The target was human oxytocin-neurophysin 1.

Target sequence: AAPDLDVRKCLPCGPGGKGRCFGPNICCAEELGCFVGTAEALRCQEENYLPSPCQSGQKACGSGGRCAVLGLCCSPDGCHADPACDAEATFSQR

Starting binder sequence: DVIKKFKALLKLYDEVIDKIKDPEAKRLHRKRRRIEENMMRNFERAVREGYNLELYRKFRDKMLAILREFIEEAMEEVKEEAKQ

Predicted structure:
Amino acid sequence: AAPDLDVRKCLPCGPGGKGRCFGPNICCAEELGCFVGTAEALRCQEENYLPSPCQSGQKACGSGGRCAVLGLCCSPDGCHADPACDAEATFSQR
Amino acid sequence: DVIKKFKALLKLYDEVIDKIKDPEAKRLHRKRRRIEENMMRNFERAVREGYNLELYRKFRDKMLAILREFIEEAMEEVKEEAKQ
Repeated sequence: AAPDLDVRKCLPCGPGGKGRCFGPNICCAEELGCFVGTAEALRCQEENYLPSPCQSGQKACGSGGRCAVLGLCCSPDGCHADPACDAEATFSQR
Repeated sequence: DVIKKFKALLKLYDEVIDKIKDPEAKRLHRKRRRIEENMMRNFERAVREGYNLELYRKFRDKMLAILREFIEEAMEEVKEEAKQ
């Protein structure tokens, strides 16, 4: 694998730890979708107390967002549909 | 309510997906449809369990808009295929 040492991935979250945080109230897992403002995302609030920045997802999208699941771009402010996350971003998230 | 509207849109999405001829596009939209159904179930549980209604309202219209955008994209695929 190529060197990729810059930014840690955000905390795992959601059922079975299969999700990653995309914001303080947002937990997304590829096959399950995004949990916005539910118990699955509570751990994501811990990122507010960690000293280093983190990134989840493989592709940047929108204004300050990352592709979270197929067709969805998520930032700490929420999620929106984004065709940038359909083709290559979908496959790269695996 | 929002859940009833989500369910109606998912049914519409199924009908549009069935019209797509390109197998890769159809598979993409079926995967999106499955993810949207999972998200609907997540919101159903959040409503039943009484999670923060104010936070839920903030994202409610965005969640419906996301599903509408996916359906519109699928409709455009069908339209483009009809031009071929």

All structures and outcomes below are computer predictions of binding, and none was measured.

## Mutant 1

The starting binder was the first template and received N42→S + L53→P. N42, in helix 2, rested against target F35, while L53, in helix 3, had no steady target contact. Predicted affinity probably decreased, and the template was kept. The mutant could not be placed on the target with confidence. Proline may have disrupted helix 3, but its effect could not be separated from that of the shorter serine.

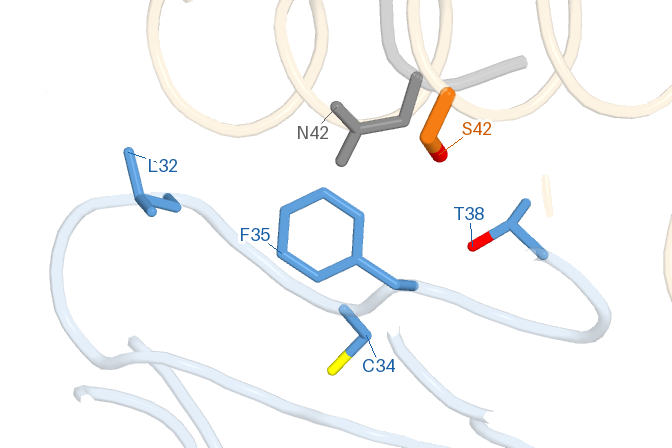
N42→S beside target L32, C34, F35 and T38, with the old side chain in gray, the new one in orange and target residues in blue. These views use one predicted model apiece and draw its polar contacts as dashes; some don't hold up in repeat predictions, and the text doesn't count them.

## Mutant 2

M39→V + N42→M altered helix 2, where M39 touched target G33 and L72, and N42 touched target F35. The pair came out behind in the prediction and was dropped. No reliable bound structure emerged. Valine is short, branched and less suited to a helix, so it may have replaced methionine poorly, although N42→M could also have contributed.

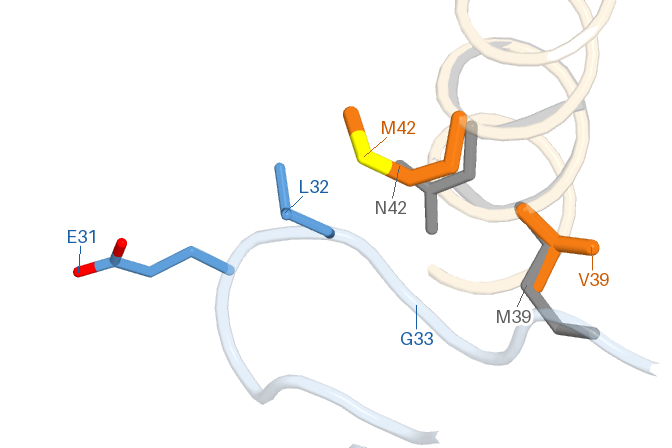
N42→M and M39→V near target E31, L32 and G33, with the old binder overlaid on the new pose.

## Mutant 3

Y51→A + F59→Q removed two aromatic rings. Loop residue Y51 had lain against target T38 and A39, and F59, in helix 3, against target V36, D77 and G78. Predicted affinity was essentially unchanged, so the template stayed. A51 only grazed target G37, Q59 retained target V36, and binder F70 left target A81. Binder Y56 now reached target G37, perhaps offsetting some of the lost packing.

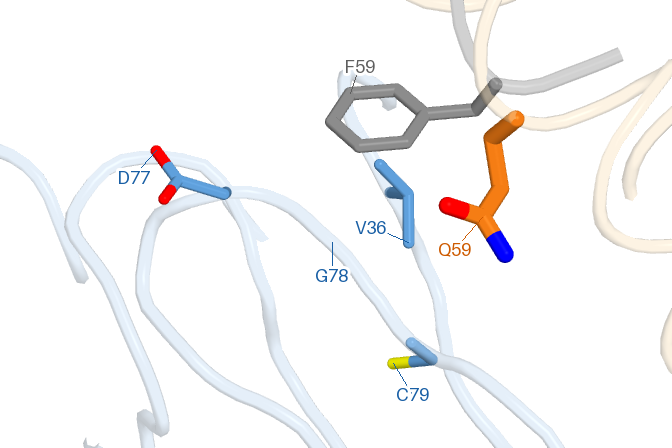
F59→Q with target V36, D77, G78 and C79.

## Mutant 4

K31→R + K62→D replaced two lysines. K31, in helix 2, formed a salt bridge with target E31 and touched target L70, whereas K62, in helix 3, merely brushed target D77 and C79. Predicted affinity increased, and this mutant became the template.

R31 kept target L70, added target F91 and bridged to target E88 instead. D62 lay lightly against target C79. Arginine's longer reach and flat charged group may have suited this mixed acidic and hydrophobic patch, but neither mutation was tested alone.

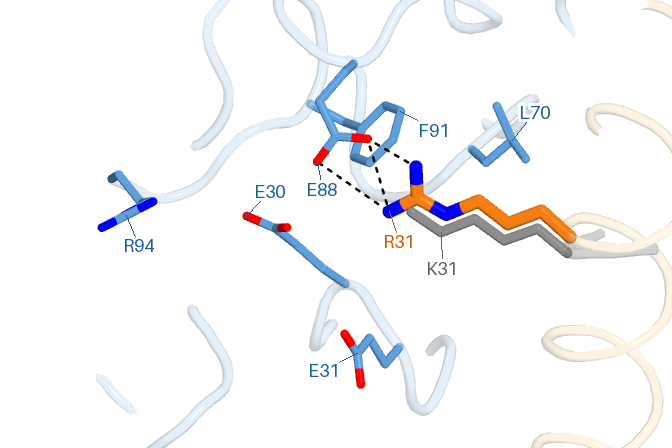
K31→R among target E30, E31, L70, E88, F91 and R94.

## Mutant 5

R31→K + E49→D + L55→I + I66→L preserved each residue's chemical class. R31 had engaged target L70, E88 and F91, and E49, in helix 2, lay near the like-charged target E40. In helix 3, L55 touched target N25, and I66 met target L72, H80 and A81.

The result was a large predicted loss, and the mutant was discarded. Its binding geometry was uncertain, leaving the cause unassigned. Side-chain length and branching apparently mattered even when charge and hydrophobicity were conserved.

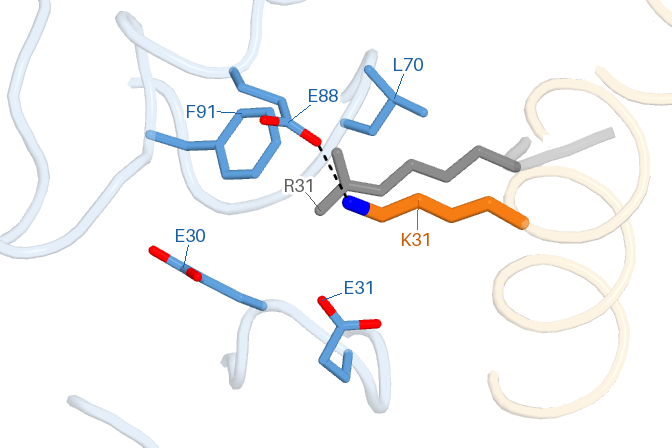
R31→K with target E30, E31, L70, E88 and F91.

## Mutant 6

Next came E49→K + G50→N + Y51→Q + I66→V. E49 sat near target E40, G50 skimmed target G37 and T38, and I66 touched target L72, H80 and A81. In this template, Y51 hydrogen-bonded to target N25, shared a backbone hydrogen bond with target G37, and nestled against target G37, T38, L42 and Q45.

The mutant probably fell behind in the prediction and was not adopted. Residues 49 and 50 disengaged, Q51 only brushed target T38 and A39, and V66 kept just target A81. Binder R45 lost its salt bridge to target E40, although binder R34 gained one to target E31. Thinner packing at 51 and 66 was a plausible cost.

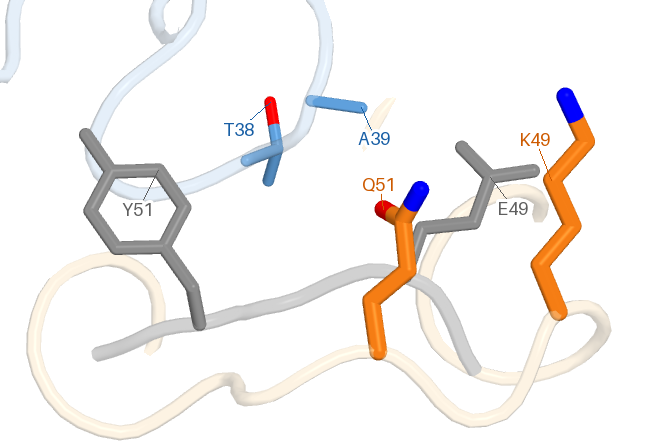
Y51→Q and E49→K near target T38 and A39, with the old binder superposed on the new pose.

## Mutant 7

R32→L + M39→L put two leucines into helix 2. R32 had leaned on target L70 and formed a salt bridge with target D86, while M39 covered target G33. Predicted affinity decreased sharply, and the template stood. No dependable pose was found. Leucine cannot form a salt bridge, and it may also have fitted less well than flexible methionine at 39.

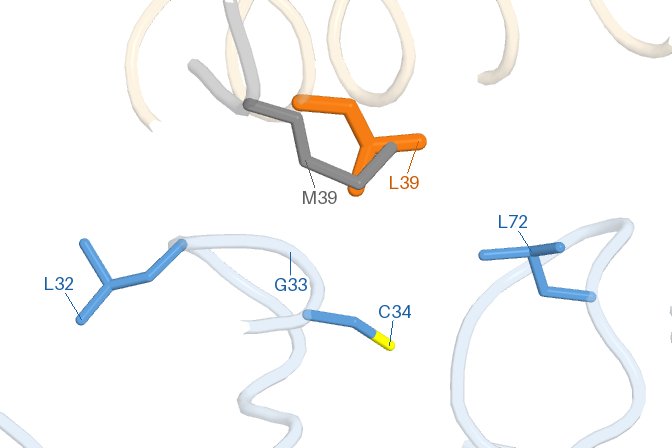
M39→L beside target L32, G33, C34 and L72.

## Mutant 8

E49→A + Y51→Q + Y56→V + F59→I spanned the loop and its flanking helices. E49 neighbored target E40, and Y51 engaged target N25, G37, T38, L42 and Q45. Y56 grazed target V36 and T38, and F59 pressed against target C34, V36 and C79.

The combination was predicted to destabilize the complex greatly and was rejected. Its placement was unresolved. In mutant 3, binder Y56 had remained when the rings at 51 and 59 were removed, so losing all three may have left nothing to compensate.

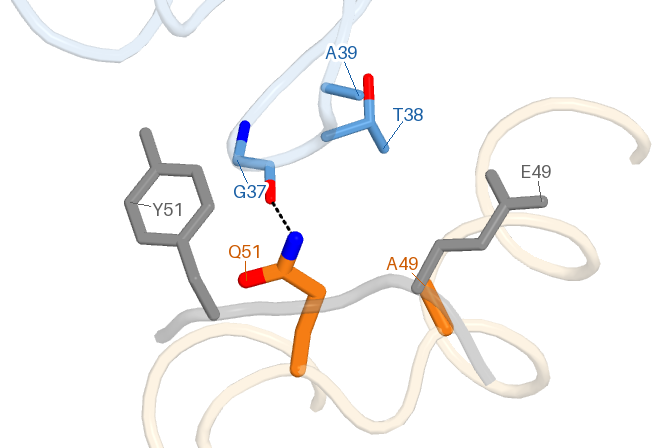
Y51→Q and E49→A near target G37, T38 and A39, with the old binder laid over the new pose.

## Mutant 9

Y51→E + D62→K + I66→S + Q84→R again changed the tyrosine lying around target G37 and T38. D62 had skimmed target C79, I66 had touched target L72, H80 and A81, and terminal Q84 had no lasting contact.

A predicted loss was probable, so the template remained. E51 hydrogen-bonded to the backbone of target A39 but approached the acidic target E40. K62 bonded to the backbone of target D77, S66 scarcely reached target L72 and A81, and R84 stayed free. Charge repulsion and lost hydrophobic packing may have outweighed the new bonds.

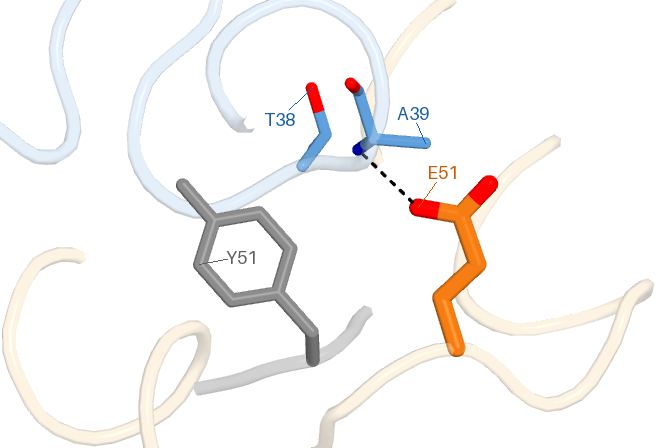
Y51→E beside target T38 and A39, with the old binder overlaid on the new pose.

## Mutant 10

K11→R + R32→K + M63→L + A65→G involved all three helices. R32 contacted target L70 and D86, and M63 touched target L72, while K11 and A65 had no steady partners on the target. This mutant came out ahead in the prediction and became the template.

K32 preserved both the packing and the salt bridge, and the other new residues made no steady contact. Binder M39 gained target C34, while binder R31 and I66 lost target F91 and A81, respectively. These contacts did not clearly explain the gain.

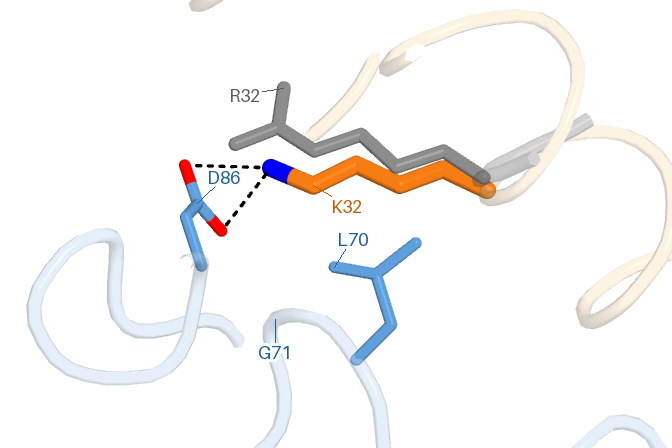
R32→K with target L70, G71 and D86.

## Mutant 11

E36→A + M75→E changed residues in helices 2 and 3, neither of which consistently touched the target. The pair was predicted to stabilize the complex and was carried forward.

Both positions stayed out of contact, but binder N42 now hydrogen-bonded to the backbone of target L32 and C34, and binder F59 reached target F35. The effect was presumably indirect, perhaps through helix stability or a better seating of the helices against this target strand.

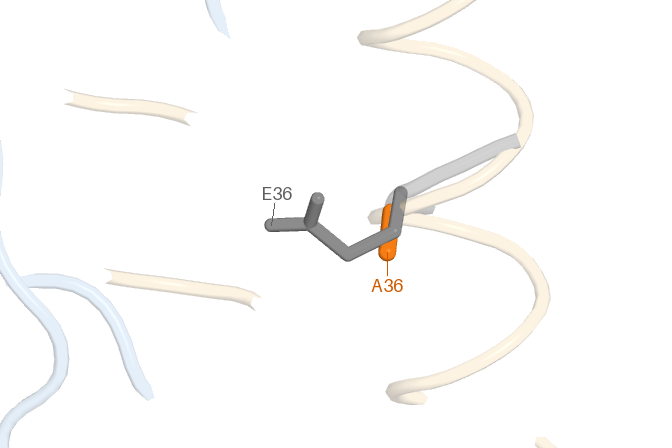
E36→A, with no target residue near enough to draw.

## Mutant 12

In R34→N + L55→T, the helix 2 arginine had no steady contact in the template, whereas L55 lay against target N25 and G37. The prediction came out about level, and the template was retained.

Neither new residue engaged the target. Binder N42 lost its backbone bonds and binder R45 its salt bridge. New packing, of binder I35 on target E31 and binder Y56 on target G37 and T38, may have balanced these losses.

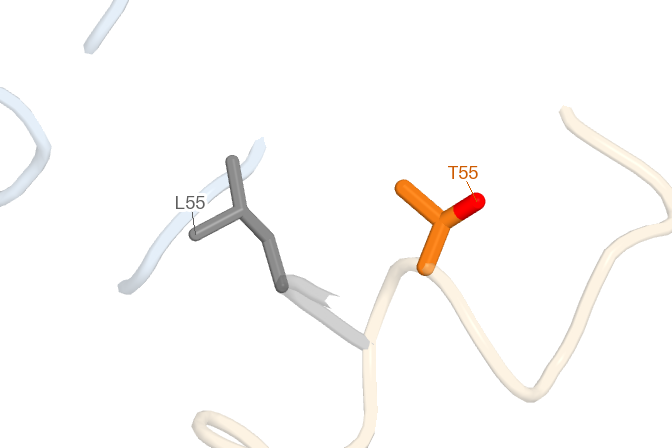
L55→T, with the old binder superposed on the new pose and no target residue close enough to show.

## Mutant 13

K32→R + G65→A + E69→V + E75→M combined three reversions with a new valine in helix 3. K32 had contacted target L70 and D86, and E69 target A81, while G65 and E75 lacked steady contacts. Predicted affinity decreased, and the mutations were set aside.

R32 and V69 kept the same partners, but binder I35 left target L70 and binder F70 left target G71. The helices may have shifted subtly, though no single mutation could be blamed.

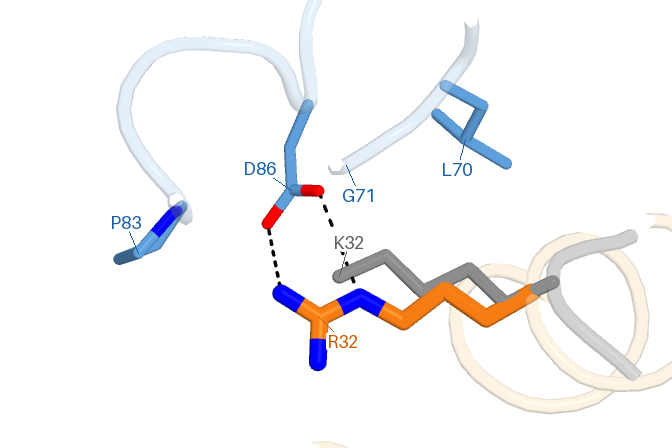
K32→R near target L70, G71, P83 and D86.

## Mutant 14

D62→K + E69→K reversed two charges on helix 3. D62 by now hydrogen-bonded to the backbone of target C79, and E69 rested on target A81. The mutant came out far behind in the prediction and was dropped.

K62 only brushed target D77, G78 and C79, while K69 kept target A81. Binder N38 lost its packing on target L32, and binder N42 lost both backbone bonds. The aspartate's hydrogen bond may have helped seat this template, although lysine at 62 had accompanied only a probable loss in mutant 9, so E69→K or the changed background could also have mattered.

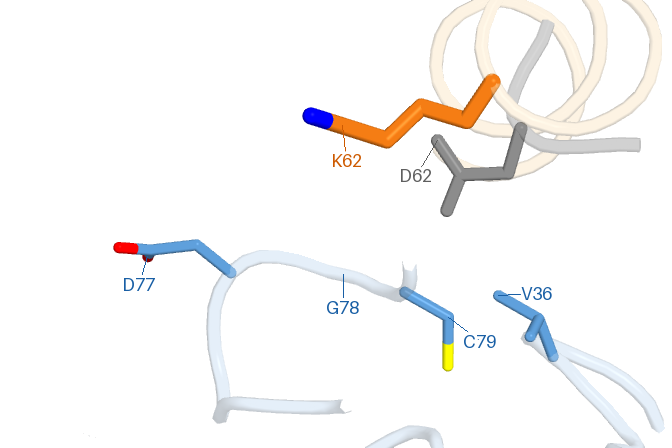
D62→K beside target V36, D77, G78 and C79.

## Mutant 15

N42→I + A46→T placed branched side chains in helix 2. N42 had bonded to the backbone of target L32 and C34 and touched target F35, while A46 met target T38. Predicted affinity held about steady, and the template was kept.

I42 and T46 retained the packing, but the hydrogen bonds disappeared. Hydrophobic contact between isoleucine and the ring of target F35 may have made up for them.

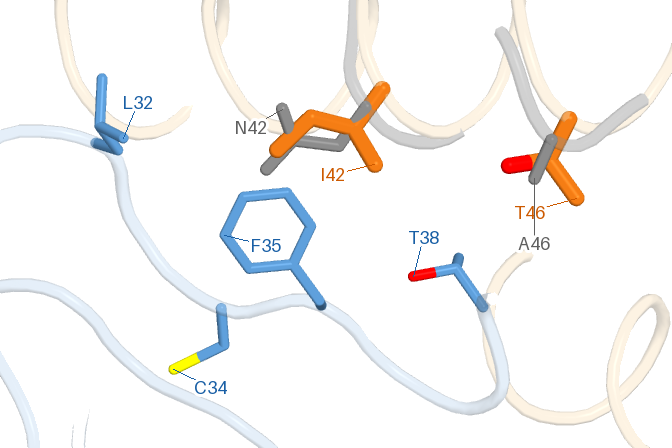
N42→I and A46→T with target L32, C34, F35 and T38.

## The resulting design

The best design was mutant 11, which came out far ahead of the starting binder in the prediction and had a confidently modelled interface. It carried K11→R + K31→R + R32→K + E36→A + K62→D + M63→L + A65→G + M75→E.

Final binder sequence: DVIKKFKALLRLYDEVIDKIKDPEAKRLHRRKRRIAENMMRNFERAVREGYNLELYRKFRDDLLGILREFIEEAEEEVKEEAKQ

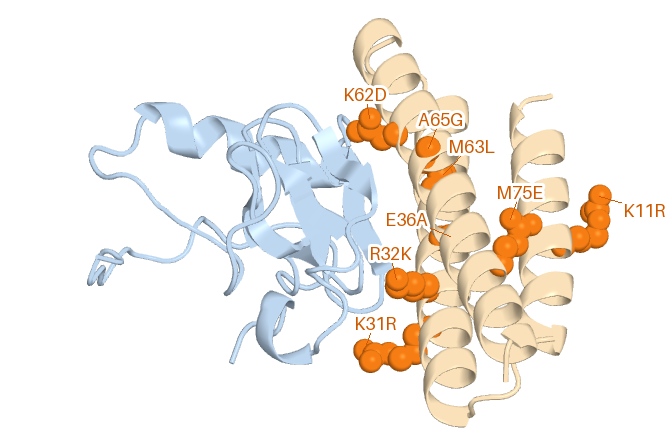
The final complex, with the target in pale blue, the binder in pale orange and side chains that differ from the start as orange spheres.

The predictions favored two helices laid against the target's strands and loops. On helix 2, they favored long, positive side chains, R31 and K32, which packed around target L70 with binder L28 and I35 and paired with target E88 and D86. Flexible M39 covered target G33, C34 and L72, and binder position 42 accepted asparagine or isoleucine against target F35.

On helix 3, they favored aspartate at 62, bonded to the backbone of target C79, and bulky hydrophobic residues, I66 and F70, around target L72. Binder Y51 and F59 supplied aromatic packing along target F35 to T38, although both were replaceable in the starting design.

The changes to avoid, all judged in combinations, were removing the positive charge at 32, replacing M39 or I66, stripping the rings from 51, 56 and 59 together, making both 62 and 69 positive, and probably putting proline in helix 3. The predictions also favored attention to positions outside the interface, since E36→A + M75→E raised predicted affinity without any steady target contact of its own.